Sixteen Rounds of Mutation on a Minibinder for an ACT Domain

The target is an ACT domain-containing protein from bacteria, and the binder is an 81-residue minibinder.

Target sequence: MTVKQISIFVENKPGKLAELTEYLQQSQIDMRALSIAEAQDFGIVRIIVDDAYKTSCVLKEAGYVASITPVLAVEMPDEPGSLFKILKMLGDGGVNLEYMYAFLTRKKSTAYMVLRVENNEKALEVLNKNGIHTICQEALAKL
Starting binder sequence: GAEELLDELISILREHFGDVPPDDAATDDPEVRAFLEFAEQRGMLPFPFRDRDGRLVYLRVNRDDEESLRRVIARVEALAQ

Predicted complex (target, then binder):
Amino acid sequence: MTVKQISIFVENKPGKLAELTEYLQQSQIDMRALSIAEAQDFGIVRIIVDDAYKTSCVLKEAGYVASITPVLAVEMPDEPGSLFKILKMLGDGGVNLEYMYAFLTRKKSTAYMVLRVENNEKALEVLNKNGIHTICQEALAKL
Amino acid sequence: GAEELLDELISILREHFGDVPPDDAATDDPEVRAFLEFAEQRGMLPFPFRDRDGRLVYLRVNRDDEESLRRVIARVEALAQ
Repeated sequence: MTVKQISIFVENKPGKLAELTEYLQQSQIDMRALSIAEAQDFGIVRIIVDDAYKTSCVLKEAGYVASITPVLAVEMPDEPGSLFKILKMLGDGGVNLEYMYAFLTRKKSTAYMVLRVENNEKALEVLNKNGIHTICQEALAKL
Repeated sequence: GAEELLDELISILREHFGDVPPDDAATDDPEVRAFLEFAEQRGMLPFPFRDRDGRLVYLRVNRDDEESLRRVIARVEALAQ
């Protein structure tokens, strides 16, 4: 199963990221994970939220350009080497990883990561074969 | 001028990173489609492409701004190295 990532395009100008995050906070949108990627003269803010539909509506009301991309949310032991093992099994399975970022929330000995891959079905097969569990959209609220 | 710089940018992108316009390669990725929309709203030419590491790079240029075009060309040349 996949989760919904929202990608939001913002101007690379002072205060624009603060405006966006303030707007989301005022709209009571709880971000489970956040990544910021710098492009030429703008930024791409990527977030994981509990309710992607509500968030998309909230963003469109404010005039933001945004998209929803299905991505993987994986559960892994919070210990050295866990990330390397996941990256290696994906690479050995012929899965190209485009980017990744961590969830803000984690459990005692467990970390959660967002993985953006070219082929979600192929990645899921590799992960499942190797005993790596993924998180579905409905489970995000329980983290 | 700006037109010559834009032609140079397109030539470098084609030589090192594949066909232009890049929108053909990008039509089935929702994030790329949002980038195209974002650039259109600002009257800018969008150039999504994949660098040598396979990462999706988003460039946006004003076709009439020579200084901006020179900076983008320099960045693309560095990515091509």

The structures and binding effects described here are all computed, and however plausible they look, none has been measured.

The first round makes four mutations to the starting design at once: E31A, M44N, L59I and R75H. The variant is expected to be a much weaker binder, so the starting design stays the running best. In that design, binder E31, on helix 2, hydrogen-bonds to target S7, packs against S7 and F9, and forms a salt bridge with target R46. Binder R75, on helix 3, packs against target Q40, while M44 and L59 make only slight contact with D41 and Q40. The variant's modelled placement on the target can't be trusted, so its new contacts are unknown. Alanine has no charge to offer R46, which may contribute, but four changes came together and none can be singled out.

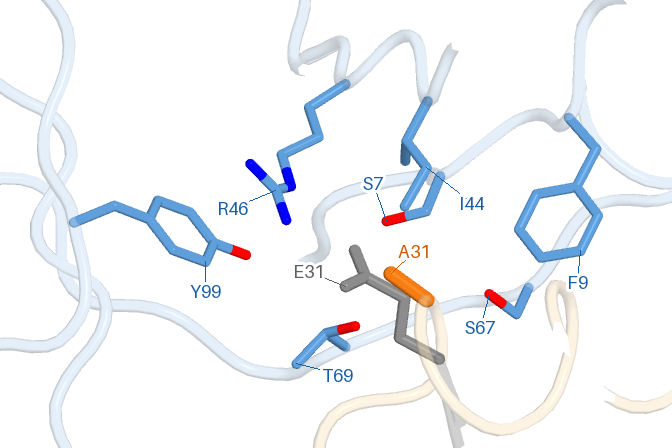
Close-up of E31A with target residues S7, F9, I44, R46, S67, T69 and Y99; the old side chain is gray, the new one orange and the target blue. These views use one predicted model apiece and draw its polar contacts as dashes; the text goes by what most predictions agree on, which may be fewer bonds.

F38M is tried alone on the starting design. Computed binding goes down sharply, and the mutation is dropped. F38 sits on helix 2 and packs against target F9, V10, F42 and V65, a greasy patch. Methionine is also nonpolar, but it has no aromatic ring, and the model no longer finds a reliable placement. The likely inference is that this patch needs the ring, not just any oily side chain.

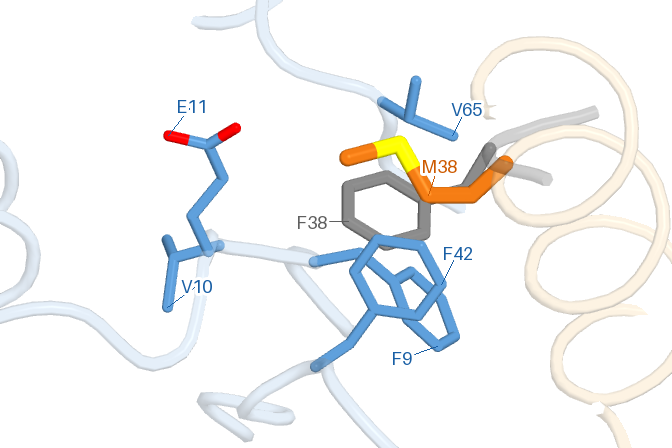
Close-up of F38M with target residues F9, V10, E11, F42 and V65.

The mutation E77R swaps a negative charge for a positive one on helix 3. Predicted binding is improved, and R77 is carried forward in the new running best. Neither E77 nor R77 makes a steady contact with the target. The one recorded gain is elsewhere: binder R60, on strand 2, now packs against target F42. The contacts don't show how a change at position 77 would bring that about.

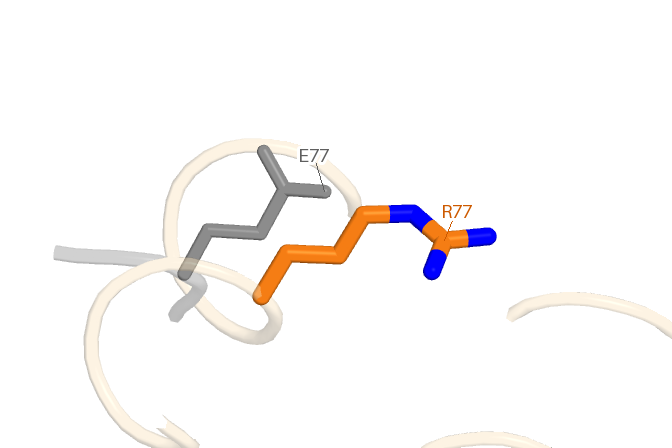
Close-up of E77R, where no target residue is close enough to be drawn.

With R77 in place, D23S changes a loop residue from acidic to small and neutral. The variant is expected to be a far weaker binder, and D23 is kept. D23 has no steady contact with the target, and the variant has no dependable placement from which to read new ones. The contacts therefore leave this large loss unexplained.

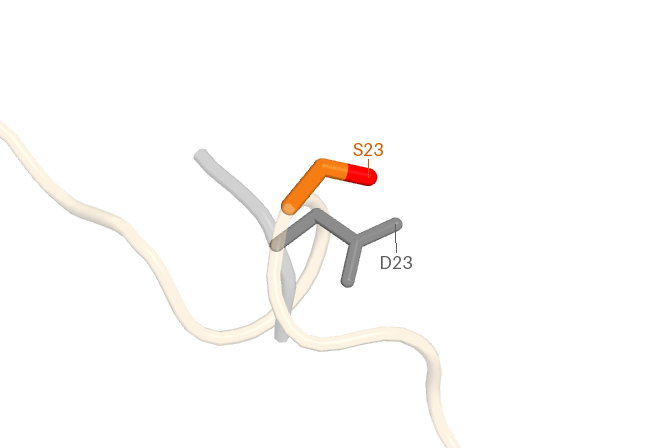
Close-up of D23S, where no target residue is close enough to be drawn.

Another round combines E37K, F38P, R42G and R50K. Predicted binding is greatly reduced, and all four are discarded. In the running best, E37 packs against target V65, and F38 covers F9, V10, F42 and V65. R42 packs against and forms a salt bridge with target E11, while R50, on strand 1, pairs with target E98. The variant's placement is unreliable. Proline tends to disrupt helices, and glycine leaves no side chain to meet E11, so either could plausibly hurt, but the round can't separate them.

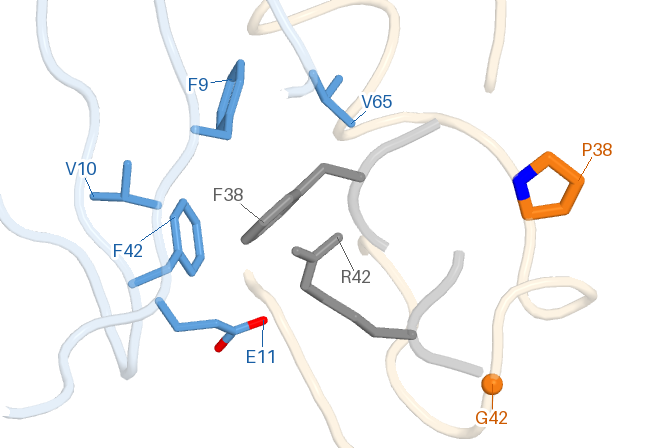
Close-up of F38P and R42G, laid onto the earlier design's pose, with target residues F9, V10, E11, F42 and V65.

E31N, F35Q, F38V and R60E are made together. Computed binding falls by a large margin, and the running best is unchanged. Before the change, E31 bridges to target R46, F35 packs against F9 and F42, and F38 spans F9, V10, F42 and V65. R60 forms salt bridges with target E11 and D41, packs against F42, and hydrogen-bonds to Q40 through its backbone. No new contacts can be read with confidence. R60E would set a negative charge beside two acidic target residues, a likely source of repulsion, though its share of the loss is unknown.

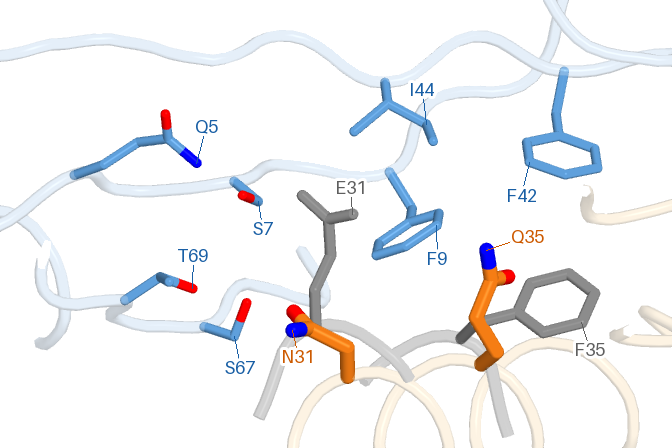
Close-up of E31N and F35Q, laid onto the earlier design's pose, with target residues Q5, S7, F9, F42, I44, S67 and T69.

Here the four mutations are gentler: F35W, F38Y, R60K and R75S. Even so, the variant is expected to be a much weaker binder, and none is kept. F35 and F38 supply aromatic packing on target F9 and F42, R60 bridges to E11 and D41, and R75 only grazes Q40. Tryptophan and tyrosine keep an aromatic ring, and lysine keeps the positive charge, so the broad chemistry survives at three positions. The model still gives no trustworthy placement. A tight fit around the two phenylalanines is one possible reason, but the combination hides which change matters.

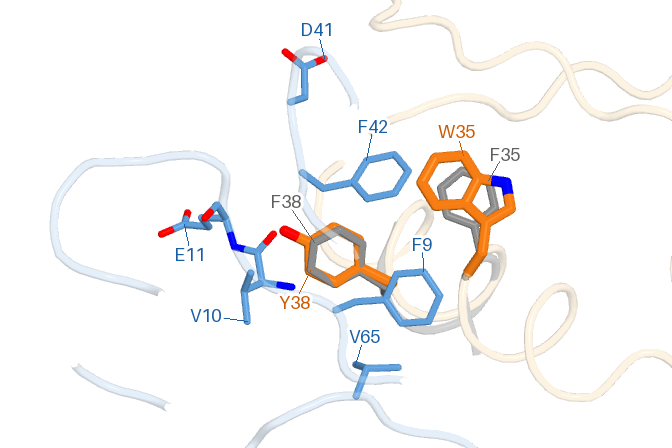
Close-up of F38Y and F35W with target residues F9, V10, E11, D41, F42 and V65.

P46A replaces a proline on strand 1 with alanine. Computed binding drops heavily, and P46 stays. This residue makes no steady contact with the target, and the variant's placement is not dependable, so the contacts offer no explanation. Proline is more rigid than alanine, so an effect on the binder's own fold is possible, but nothing here tests it.

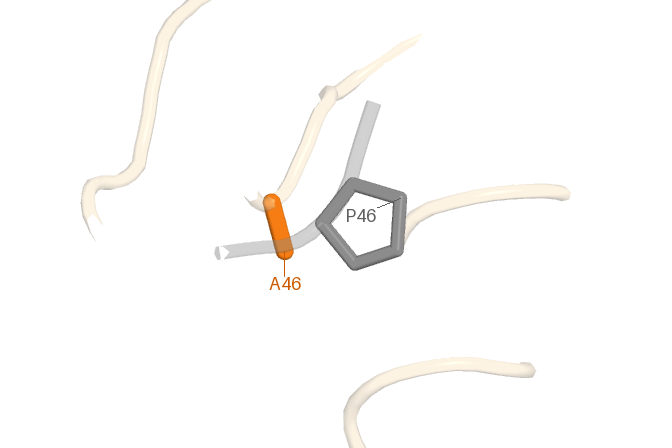
Close-up of P46A, where no target residue is close enough to be drawn.

P48V, D64N, D65S and S68D are introduced together, on strand 1, in a loop and on helix 3. The variant is expected to be a stronger binder, and all four join R77 in the new running best. None of the new side chains holds a steady contact with the target; S68 had only brushed Q40, and D68 loses even that. The gains lie elsewhere: R50 adds a salt bridge with target E118, R60 packs against D41, and binder R71 hydrogen-bonds to Q40. In exchange, F38 no longer packs against V10, and R60 loses its backbone hydrogen bond to Q40. The added contacts with acidic residues may help, but no single mutation can take the credit.

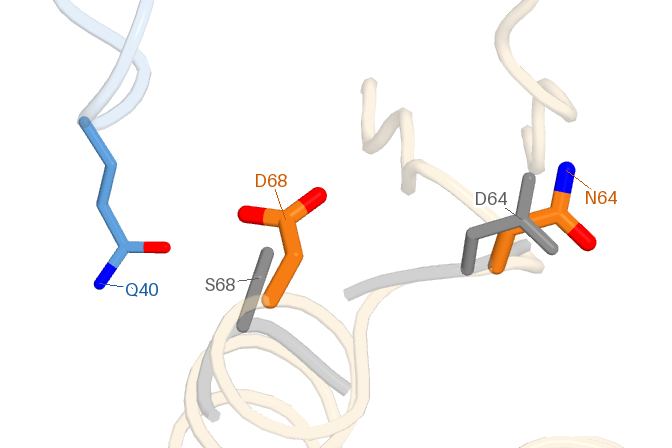
Close-up of S68D and D64N with target residue Q40.

E31R is tested alone and reverses the charge at a central position on helix 2. Predicted binding is reduced severely, so E31 remains. E31's hydrogen bond to target S7, its packing on S7 and F9, and its salt bridge with R46 all disappear. The new arginine lies close to target R116, another positive charge, and repulsion between them is a likely problem. Binder D29 also loses its salt bridge with R116, and R50 loses those with E98 and E118.

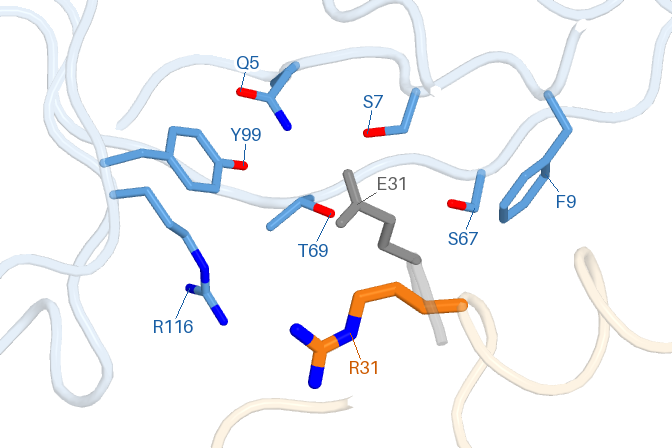
Close-up of E31R with target residues Q5, S7, F9, S67, T69, Y99 and R116.

A34W puts a very large side chain where a small one packs against target F9. The result is a large predicted loss of binding, and A34 is retained. W34 does find contacts, packing against V65, A66 and S67, but it gives up F9. Binder E37 loses its packing on V65, and R71 loses its salt bridge with D41. The inference is that tryptophan is too bulky for this spot and disturbs its surroundings.

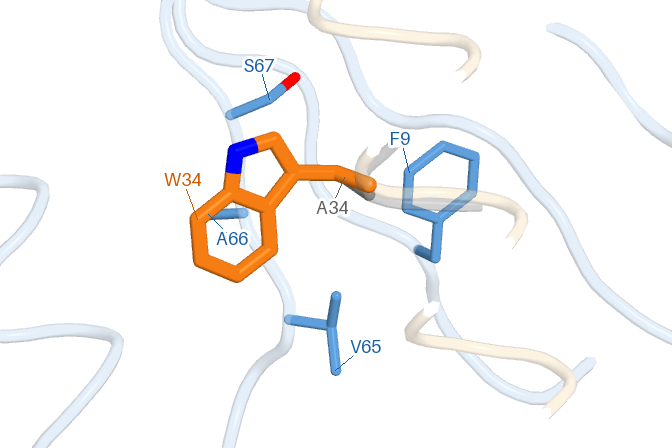
Close-up of A34W with target residues F9, V65, A66 and S67.

P30E changes the residue near the start of helix 2. Predicted binding is essentially unchanged, and the running best stays as it was. P30 lightly touches target S67, I68 and T69; E30 still brushes the first two. With so little contact on either side of the change, a small effect is unsurprising.

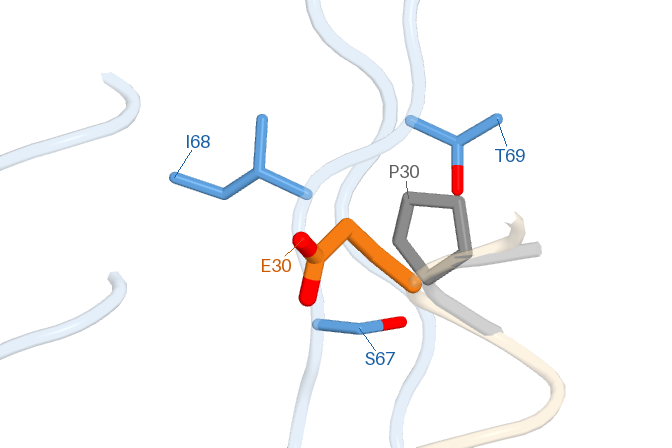
Close-up of P30E with target residues S67, I68 and T69.

E4A removes a negative charge from helix 1. Computed binding neither rises nor falls noticeably, and E4 is kept. Neither side chain has a steady contact with the target, which fits the lack of effect.

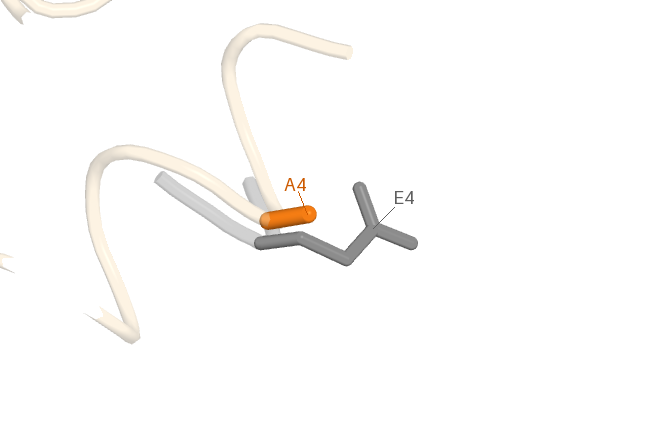
Close-up of E4A, where no target residue is close enough to be drawn.

D29N changes a loop residue that forms a salt bridge with target R116. The variant is expected to bind about as well as the running best, which is not replaced. Asparagine is close in size to aspartate but carries no charge, so the salt bridge is gone and only a slight touch on R116 remains. This bridge seems to add little on its own.

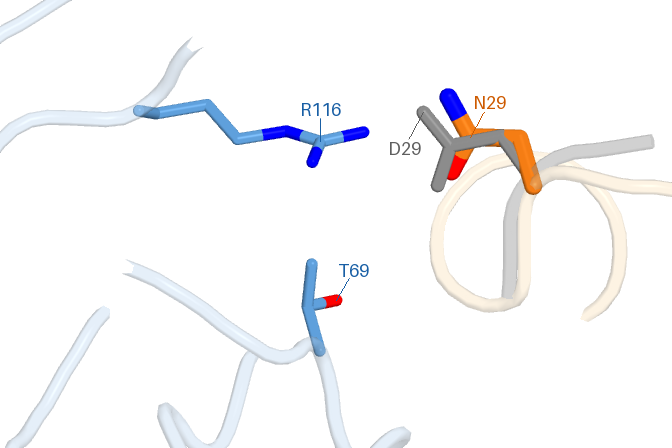
Close-up of D29N with target residues T69 and R116.

E37R reverses a charge on helix 2. Predicted binding holds level, and E37 stays in the running best. E37 packs against target V65; R37 instead uses its side chain to hydrogen-bond to the backbone of A66. One modest contact replaces another, which may be why the two come out even.

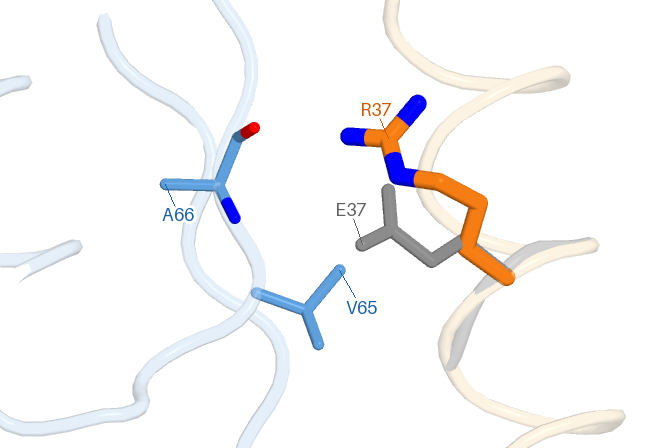
Close-up of E37R with target residues V65 and A66.

E31H returns to the position facing target S7 and R46. It is expected to be a far weaker binder, so E31 stays. H31 keeps the packing on F9, adds packing on I44, and hydrogen-bonds to S67, yet the links to S7 and R46 are lost. Binder R55 gains a hydrogen bond to the backbone of L97, while D29 loses R116 and R50 loses both E98 and E118. Histidine lacks glutamate's negative charge, and the new contacts evidently don't make up for it in the prediction.

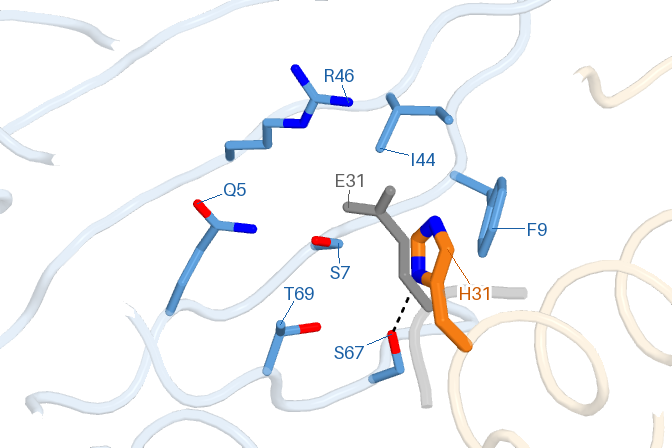
Close-up of E31H with target residues Q5, S7, F9, I44, R46, S67 and T69.

The overall best is the design carrying E77R, P48V, D64N, D65S and S68D, and it is predicted to bind far better than the starting design.

Final binder sequence: GAEELLDELISILREHFGDVPPDDAATDDPEVRAFLEFAEQRGMLPFVFRDRDGRLVYLRVNRNSEEDLRRVIARVRALAQ

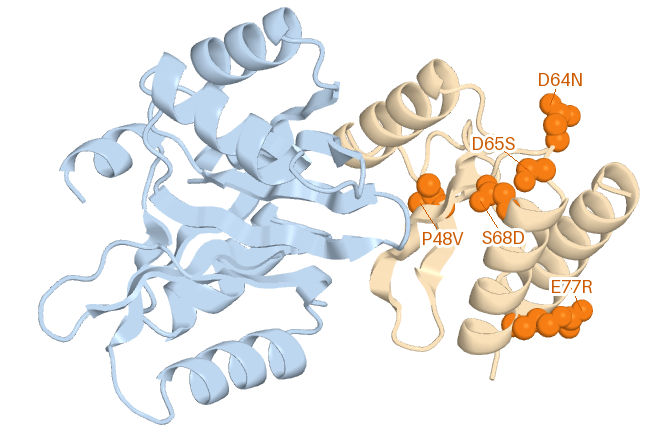
The whole final complex, with the target in pale blue, the binder in pale orange, and the side chains that differ from the start as orange spheres.

The predictions favor a binder that meets this target with a greasy helix edged by well-placed charges. Position 31 calls for glutamate, which pairs with target R46 and hydrogen-bonds to S7: arginine and histidine each fail there alone, and alanine and asparagine appear only in failed combinations. Position 38 favors phenylalanine against target F9, F42 and V65. Methionine fails alone, while proline, valine and tyrosine were tried only alongside other changes. F35 packs on the same phenylalanines, but its replacements were never isolated. Position 34 should stay small, since tryptophan is predicted to cost a great deal.

Around this core, the target's acidic residues suit arginines: R42 meets E11, R50 meets E98 and E118, R60 meets E11 and D41, and R71 meets D41. That advice rests mostly on the modelled contacts, because changes at 42, 50 and 60 came only in groups and R71 was never changed. Positions 29, 30 and 37 tolerate the single changes tried, so they look like freer places to vary.

Avoid placing positive charge at position 31, near target R116, and be wary of negative charge facing E11 and D41. Leave D23 and P46 alone as well: neither touches the target steadily, yet changing either is predicted to be very costly. The improvements, too, came from mutations without steady contacts of their own, so residues away from the interface deserve testing, even when the contacts can't say why they matter.